Interviewer: How does a small protein satisfy both the backbone hydrogen bonds of exposed strands and the greasy side chains between them? That is the problem at this site on StfF, a putative minor fimbrial subunit from Serratia.

The target sequence is: MNQKFRAGMLLSAALILPQVVPAQAANMSFQGTLVRAPSCEINEGQTIDVNFGDRVGVSKVDGSNYLQTIDYHITCEPGATTLELGLRVVGAPTIFDGAALQTNVADLGIRLLQNGLPLQINQRVAIDPKNPPRLQAVPVKKMGVALPEGVFEVTATLLADYQ

The starting minibinder, 84 residues long, is: MKRIRIPARRGRKMYFLTFRLPAPPSASAIDRRVAFAERFAAENNMSVRLRDEREEDGRFELTFTLIVLDEDLDFPFEEFELDD

Here is the predicted structure of the unmutated complex.
């Protein structure tokens, strides 16, 4: 099962040129080697749940209260010492804060922090897998609004890959 | 319930495509490898960029980074050598 049909099969261009008089038996000058690069995995592929509990007071959401640590770890295949590892949170940012994930509540976002500084959503940042940054999440709201009581939830993807 | 769910996924699959040429390579030899890499990437729904050019001991090595763009495919390819 090693033939990626797109590369050789689509056009088996040599399809049955056997005998192919190859005046042209081989065009070996373009031979190359394709090798899969090492990769990294976060939490062995497991979902990370960050729970703010039921005690989040909507009137107290201010970008500082209710800070939570995102517990994660990264495991990497060997052999990538010259490659730059990037970390990225993929999701939908709020309109009022590019570092905040948009929740199901319109004026409520969850701001992400990397080592205490805002982490822009969808932005790749370089990291050291042996010293991964501390990630934290904190609710934020649009200035001047009153949030409705209720639950909130958001889903985002955490990725680590080389560039 | 007030929570964030963060599925952790592998990033996109990355591959290195390396060509070795006699040094110094002609511009046309380089152009052909660039064209090959670009066509290969397009045919397989990958991005491509030049990663490295190295010259040592009369050899020139040209390496491209290819990244699979289809996040739903885990292993669209086995590792293999390219044929002419």
């Amino acid at each position: 099962m090693n033939q990626k049909f797109r590369a050789g099969m689509l056009l088996s261009a040599a399809l049955i040129l056997p005998q192919v008089v190859p005046a042209q038996a081989a065009n070996m000058s373009f031979q190359g080697t394709l090798v899969r690069a090492p990769s990294c995995e976060i939490n062995e592929g497991q979902t990370i749940d960050v729970n703010f509990g039921d005690r989040v007071g909507v009137s107290k959401v201010d970008g500082s209260n209710y800070l939570q640590t995102i517990d994660y770890h990264i495991t990497c295949e060997p052999g990538a010492t010259t490659l730059e590892l990037g970390l990225r949170v993929v999701g939908a940012p709020t309109i009022f804060d590019g570092a905040a994930l948009q929740t199901n509540v319109a004026d409520l976002g969850i701001r992400l922090l990397q080592n205490g500084l805002p982490l822009q959503i969808n932005q790749r940042v370089a990291i050291d897998p042996k010293n991964p940054p501390r990630l934290q999440a904190v609710p934020v709201k649009k200035m001047g609004v009153a949030l409705p009581e209720g639950v909130f939830e958001v889903t985002a993807t955490l990725l680590a890959d080389y560039q | 319930m007030k929570r964030i769910r963060i599925p952790a996924r592998r990033g996109r699959k990355m591959y290195f495509l390396t060509f070795r040429l006699p040094a110094p390579p002609s511009a046309s030899a380089i152009d052909r490898r660039v064209a090959f890499a670009e066509r290969f990437a397009a045919e397989n729904n990958m991005s491509v960029r030049l990663r490295d050019e190295r010259e040592e001991d009369g050899r020139f090595e040209l390496t491209f980074t290819l990244i699979v763009l289809d996040e739903d495919l885990d292993f669209p390819f086995e590792e293999f050598e390219l044929d002419d």

Designer: Every structure and outcome here is computed, with no experimental confirmation. The binder's first strand pairs with target strands on both sides, around Val50 and Val154. Its second and fifth strands and its helix gather around another target segment, Phe30 to Ala37.

Interviewer: With that design as the current lead, what does E79W do?

Designer: Predicted affinity falls. Glu79, in the binder's fifth strand, only grazes target Leu34, Val35 and Arg36, and tryptophan brushes target Gly32 and Thr33 instead. The large ring seems to find nowhere to bury itself, though such light contacts explain little. The change is dropped.

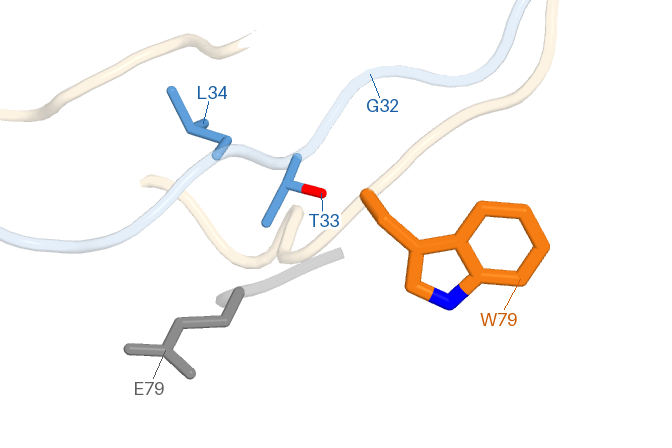
E79W near target Gly32, Thr33 and Leu34, with the old binder laid onto the new pose, the old side chain gray, the new one orange and target residues blue. In every panel, a dashed line is a polar contact in that particular model; the text counts only contacts that most of the models share.

Interviewer: What about Y15L, in the second strand?

Designer: This candidate underperforms in silico. Leucine lies against target Leu34, Val35 and Arg36 just as tyrosine does, while binder Met14 loses contact with target Gln163. A broad aromatic ring may cover this stretch of strand better than a smaller, branched side chain. Tyr15 stays.

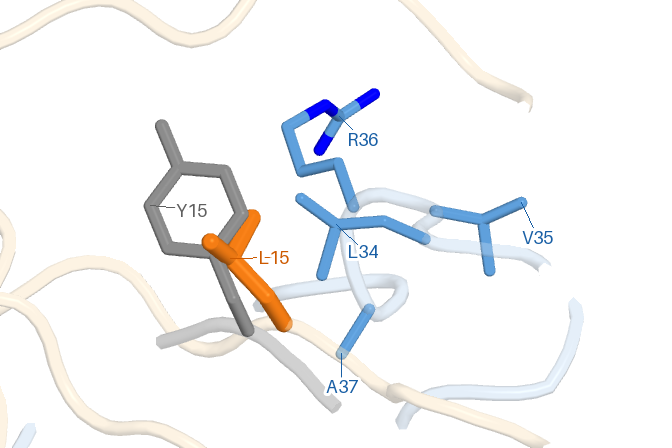
Y15L with target Leu34, Val35, Arg36 and Ala37.

Interviewer: And I6Y, in the first strand?

Designer: The predicted effect is negative. Ile6 pairs its backbone with target Ile48 and rests against target Ile70 and Leu158. Tyrosine keeps all that and adds side-chain contact with target Ile48 and Ala156. Some contacts appear elsewhere too, but binder Met1 loses its backbone bond to target Phe152, and binder Arg3 and Ile4 lose packing against target Glu153 and Val50, respectively. The extra bulk probably unsettles the strand, so isoleucine remains.

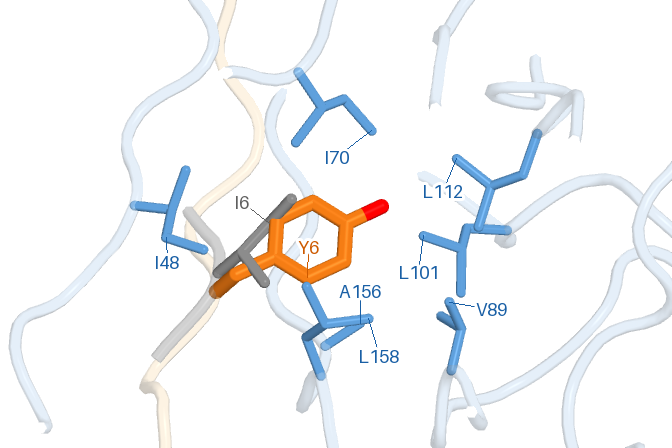
I6Y among target Ile48, Ile70, Ala156, Leu158 and their neighbours.

Interviewer: How does L66D fare, in the fourth strand?

Designer: It is expected to be a much weaker binder and is set aside. Leu66 makes only glancing contact with target Leu34, yet with aspartate the binder cannot be placed reliably. The leucine may support the binder's own hydrophobic core, where burying a charge would be costly.

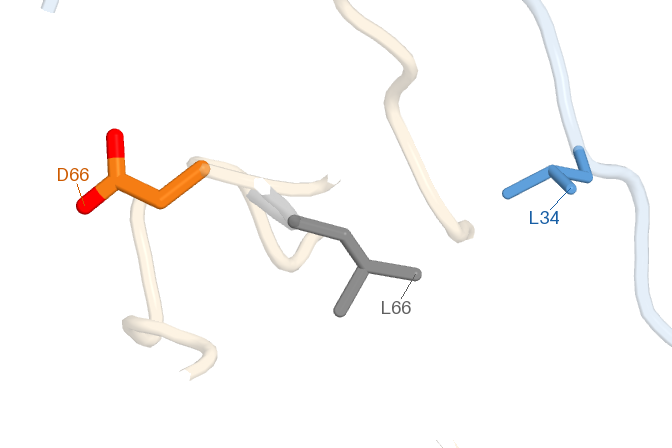
L66D near target Leu34, with the variant laid onto the earlier design's pose.

Interviewer: What happens with R12W, in the loop after the first strand?

Designer: Predicted affinity falls sharply. Arg12 sits near target Arg88, so removing its positive charge might look helpful, but tryptophan finds no lasting contact. Elsewhere, binder Arg3 loses packing against target Glu153, binder Arg51 replaces Arg49 in bonding to target Gln163, and binder Phe75 and Phe77 gain contacts. These shifts do not account for so large a loss. The lead keeps arginine.

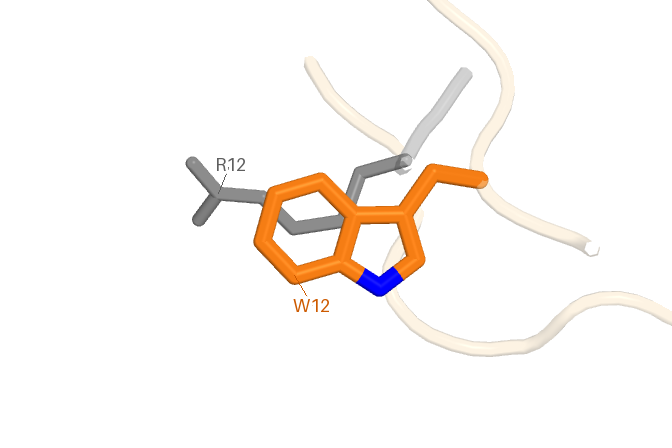
R12W, with the old binder laid onto the new pose and no target residue near enough to draw.

Interviewer: What does L17H do to the second strand?

Designer: The modelled interface deteriorates badly. Leu17 meets target Leu34 in a simple hydrophobic contact, whereas the histidine candidate has no dependable docked arrangement. A polar ring probably suits this oily spot poorly, and the change is discarded.

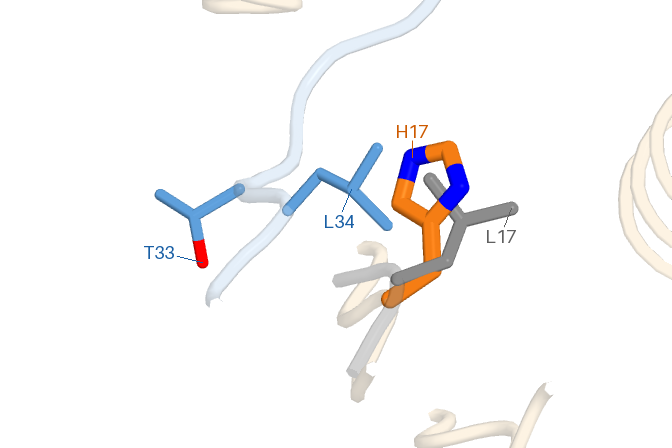
L17H beside target Thr33 and Leu34.

Interviewer: And I4L, in the first strand?

Designer: Predicted affinity rises markedly, and this becomes the current lead. Both residues pair their backbone with target Val50 and press against target Val50 and Val154. Isoleucine also touches target Phe52 and Ile110, while leucine reaches target Leu101 instead. Far away, binder Asp84 loses contact with target Met28. The two side chains are isomers, so shape is the likely cause: branching one carbon farther from the backbone may fit this hydrophobic pocket better.

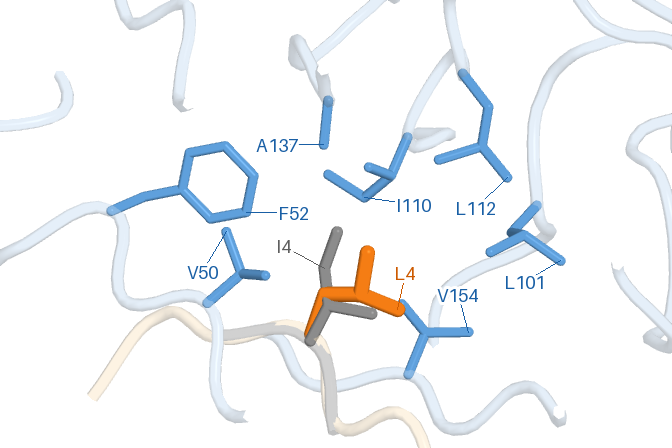
I4L among target Val50, Phe52, Leu101, Ile110, Val154 and their neighbours.

Interviewer: With Leu4 carried forward, what does K2N do?

Designer: Predicted affinity holds about steady, so lysine stays. Either residue pairs with the backbone of target Phe52 and lies against target Val56 and Phe152. Lysine's hydrogen bond to the target backbone at Gly150 gives way to asparagine's at Gly53 and Phe152, while binder Met1 trades its bond to Phe152 for contact with target Asn51. It looks like an even exchange.

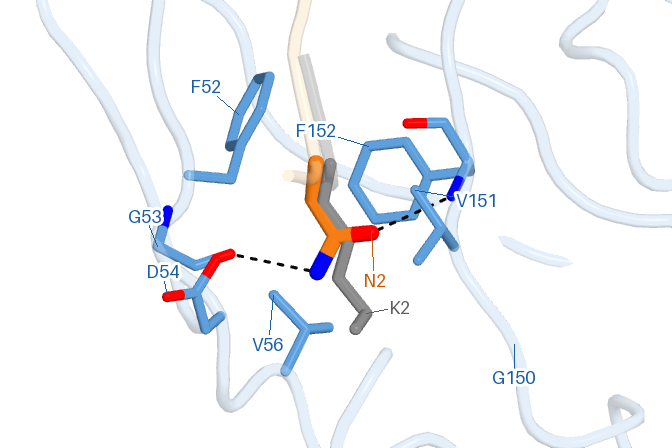
K2N with target Phe52, Gly53, Val56, Gly150, Phe152 and their neighbours.

Interviewer: How about F40V, in the helix?

Designer: It underperforms by a wide margin in silico. Phe40 reaches target Leu34, and the shorter valine makes no consistent contact. Binder Phe77 now touches that leucine, while binder Met14 loses target Leu83. Removing the ring plausibly leaves a gap in the hydrophobic cluster around Leu34, so phenylalanine is retained.

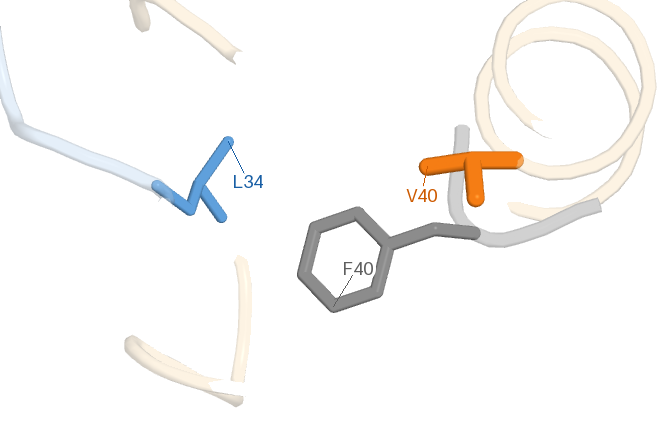
F40V near target Leu34.

Interviewer: And R51M, in the third strand?

Designer: The predicted effect is neutral. Arginine's hydrogen bond to target Thr82 is replaced by methionine's nonpolar contact with target Leu83, which binder Met14 stops touching. The gain and losses may cancel, and the lead is unchanged.

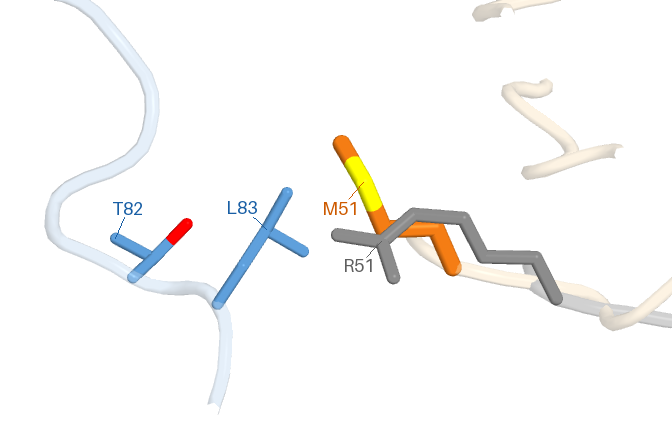
R51M beside target Thr82 and Leu83.

Interviewer: What does I6Y do now that the binder has Leu4?

Designer: Predicted affinity drops steeply. Isoleucine still pairs with target Ile48 and sits against target Ile70 and Leu158, but with tyrosine the binder's placement becomes uncertain. Together with the earlier result, this suggests a pocket ill suited to a large ring with a polar tip. Ile6 stays.

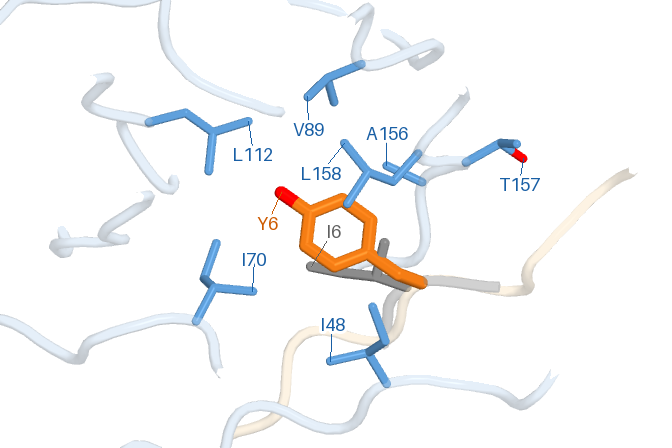
I6Y among target Ile48, Ile70, Ala156, Thr157, Leu158 and their neighbours.

Interviewer: How does E79Q compare?

Designer: It performs about like the current lead in silico and is not adopted. Glutamate has no persistent target contact here, and glutamine just skims target Leu34. The charge seems dispensable, so tryptophan's earlier penalty more likely comes from its bulk or hydrophobicity.

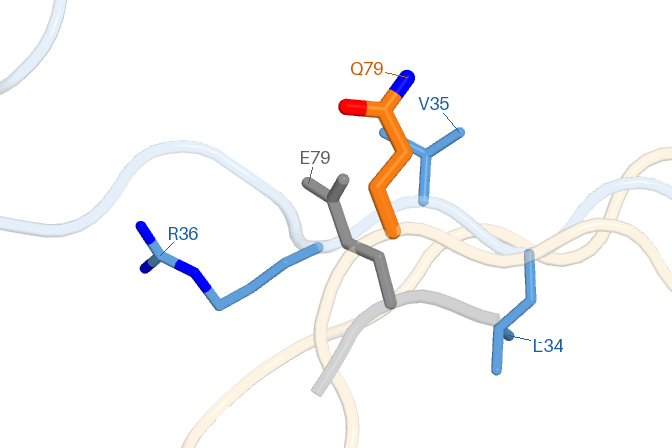
E79Q near target Leu34, Val35 and Arg36.

Interviewer: What about M1H, at the amino terminus?

Designer: The modelled interface is about as good as before. Histidine preserves methionine's backbone bond to target Phe152, an interaction that needs no particular side chain. Elsewhere, binder Phe77 and Glu79 gain contacts with target Leu34 and Val35, while binder Glu71 approaches the like charge of target Asp161. Methionine stays.

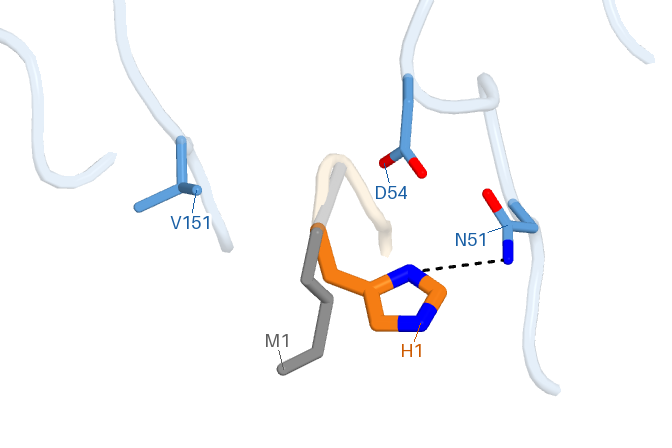
M1H with target Asn51, Asp54 and Val151.

Interviewer: And F36Y, in the helix?

Designer: There is little change in predicted affinity. Phe36 leans on target Phe30, whereas tyrosine holds no regular contact, and binder Phe19 also loses target Gly32. The contacts don't explain why this costs so little. The lead keeps phenylalanine.

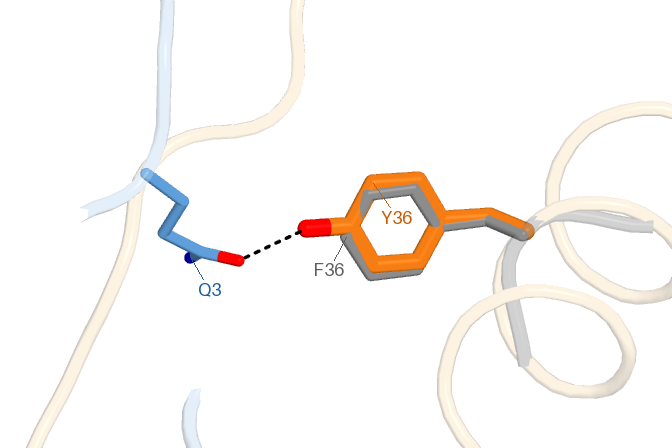
F36Y with target Gln3, the old binder laid onto the new pose.

Interviewer: What does M1L do?

Designer: It is expected to bind about equally well and is not carried forward. Methionine's backbone bond to target Phe152 disappears, leaving leucine in faint contact with target Asn51, Asp54, Val151 and Phe152. Binder Phe77 and Asp84 pick up target Leu34 and Ser29, respectively. As with histidine, the terminal side chain appears to matter little.

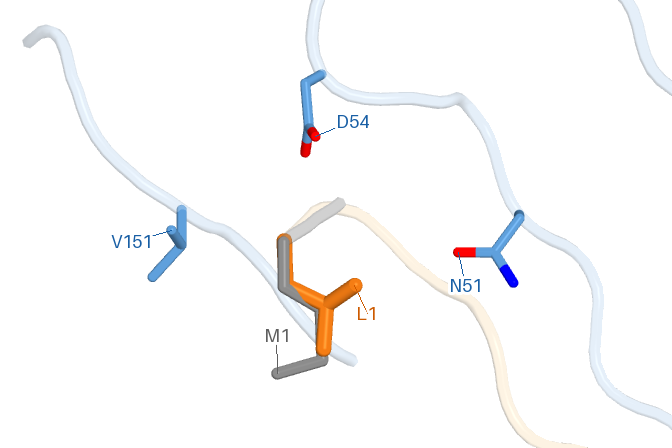
M1L with target Asn51, Asp54 and Val151.

Interviewer: How does F80L fare, in the fifth strand?

Designer: The modelled interface improves, making this the current lead. In the preceding lead, Phe80 meets target Leu34 through packing alone. Leucine keeps that contact and restores a backbone bond to Leu34 seen in the starting design. Binder Glu78 also gains backbone pairing and packing with target Arg36, and binder Leu17 reaches target Gly32. A smaller hydrophobic side chain may let the strands lie closer together.

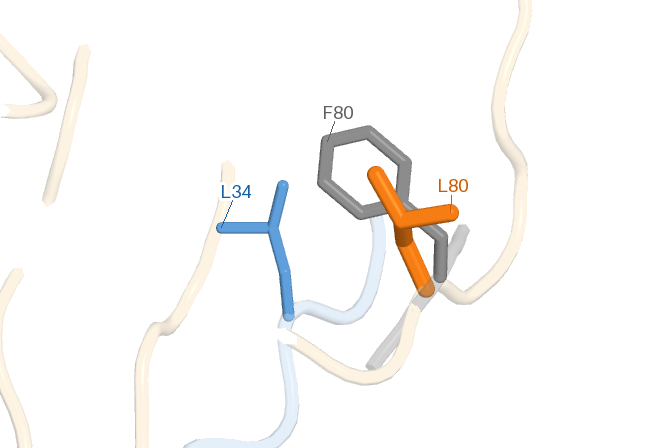
F80L beside target Leu34.

Interviewer: Which design comes out best overall?

Designer: The one carrying I4L+F80L. It is expected to be a much stronger binder than the start, and its interface is predicted with confidence.

Its sequence is: MKRLRIPARRGRKMYFLTFRLPAPPSASAIDRRVAFAERFAAENNMSVRLRDEREEDGRFELTFTLIVLDEDLDFPFEELELDD

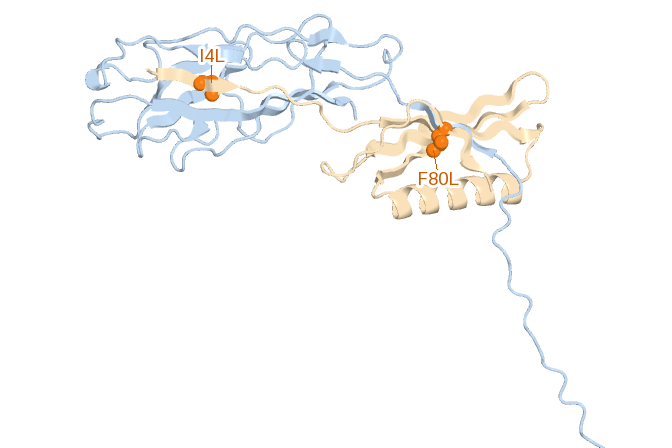
The whole final complex, with the target pale blue, the binder pale orange and the side chains changed by I4L+F80L as orange spheres.

Interviewer: So what does this target want from a binder?

Designer: The predictions favor backbone pairing supported by hydrophobic side chains of well-matched shape. Binder residues 2 to 9 run between target strands, with leucine preferred over isoleucine at position 4 and isoleucine over tyrosine at 6. Around target Leu34, they favor leucine at binder positions 17 and 80, the reach of phenylalanine at 40 and the broad ring of tyrosine at 15.

They disfavor histidine at binder position 17, aspartate in place of Leu66, shortening Phe40, and tryptophan in place of Arg12 or Glu79. Positions 1, 2, 36 and 51 tolerate the changes tried, without gain. The predicted improvements come from keeping side chains hydrophobic and refining their fit where the strands meet.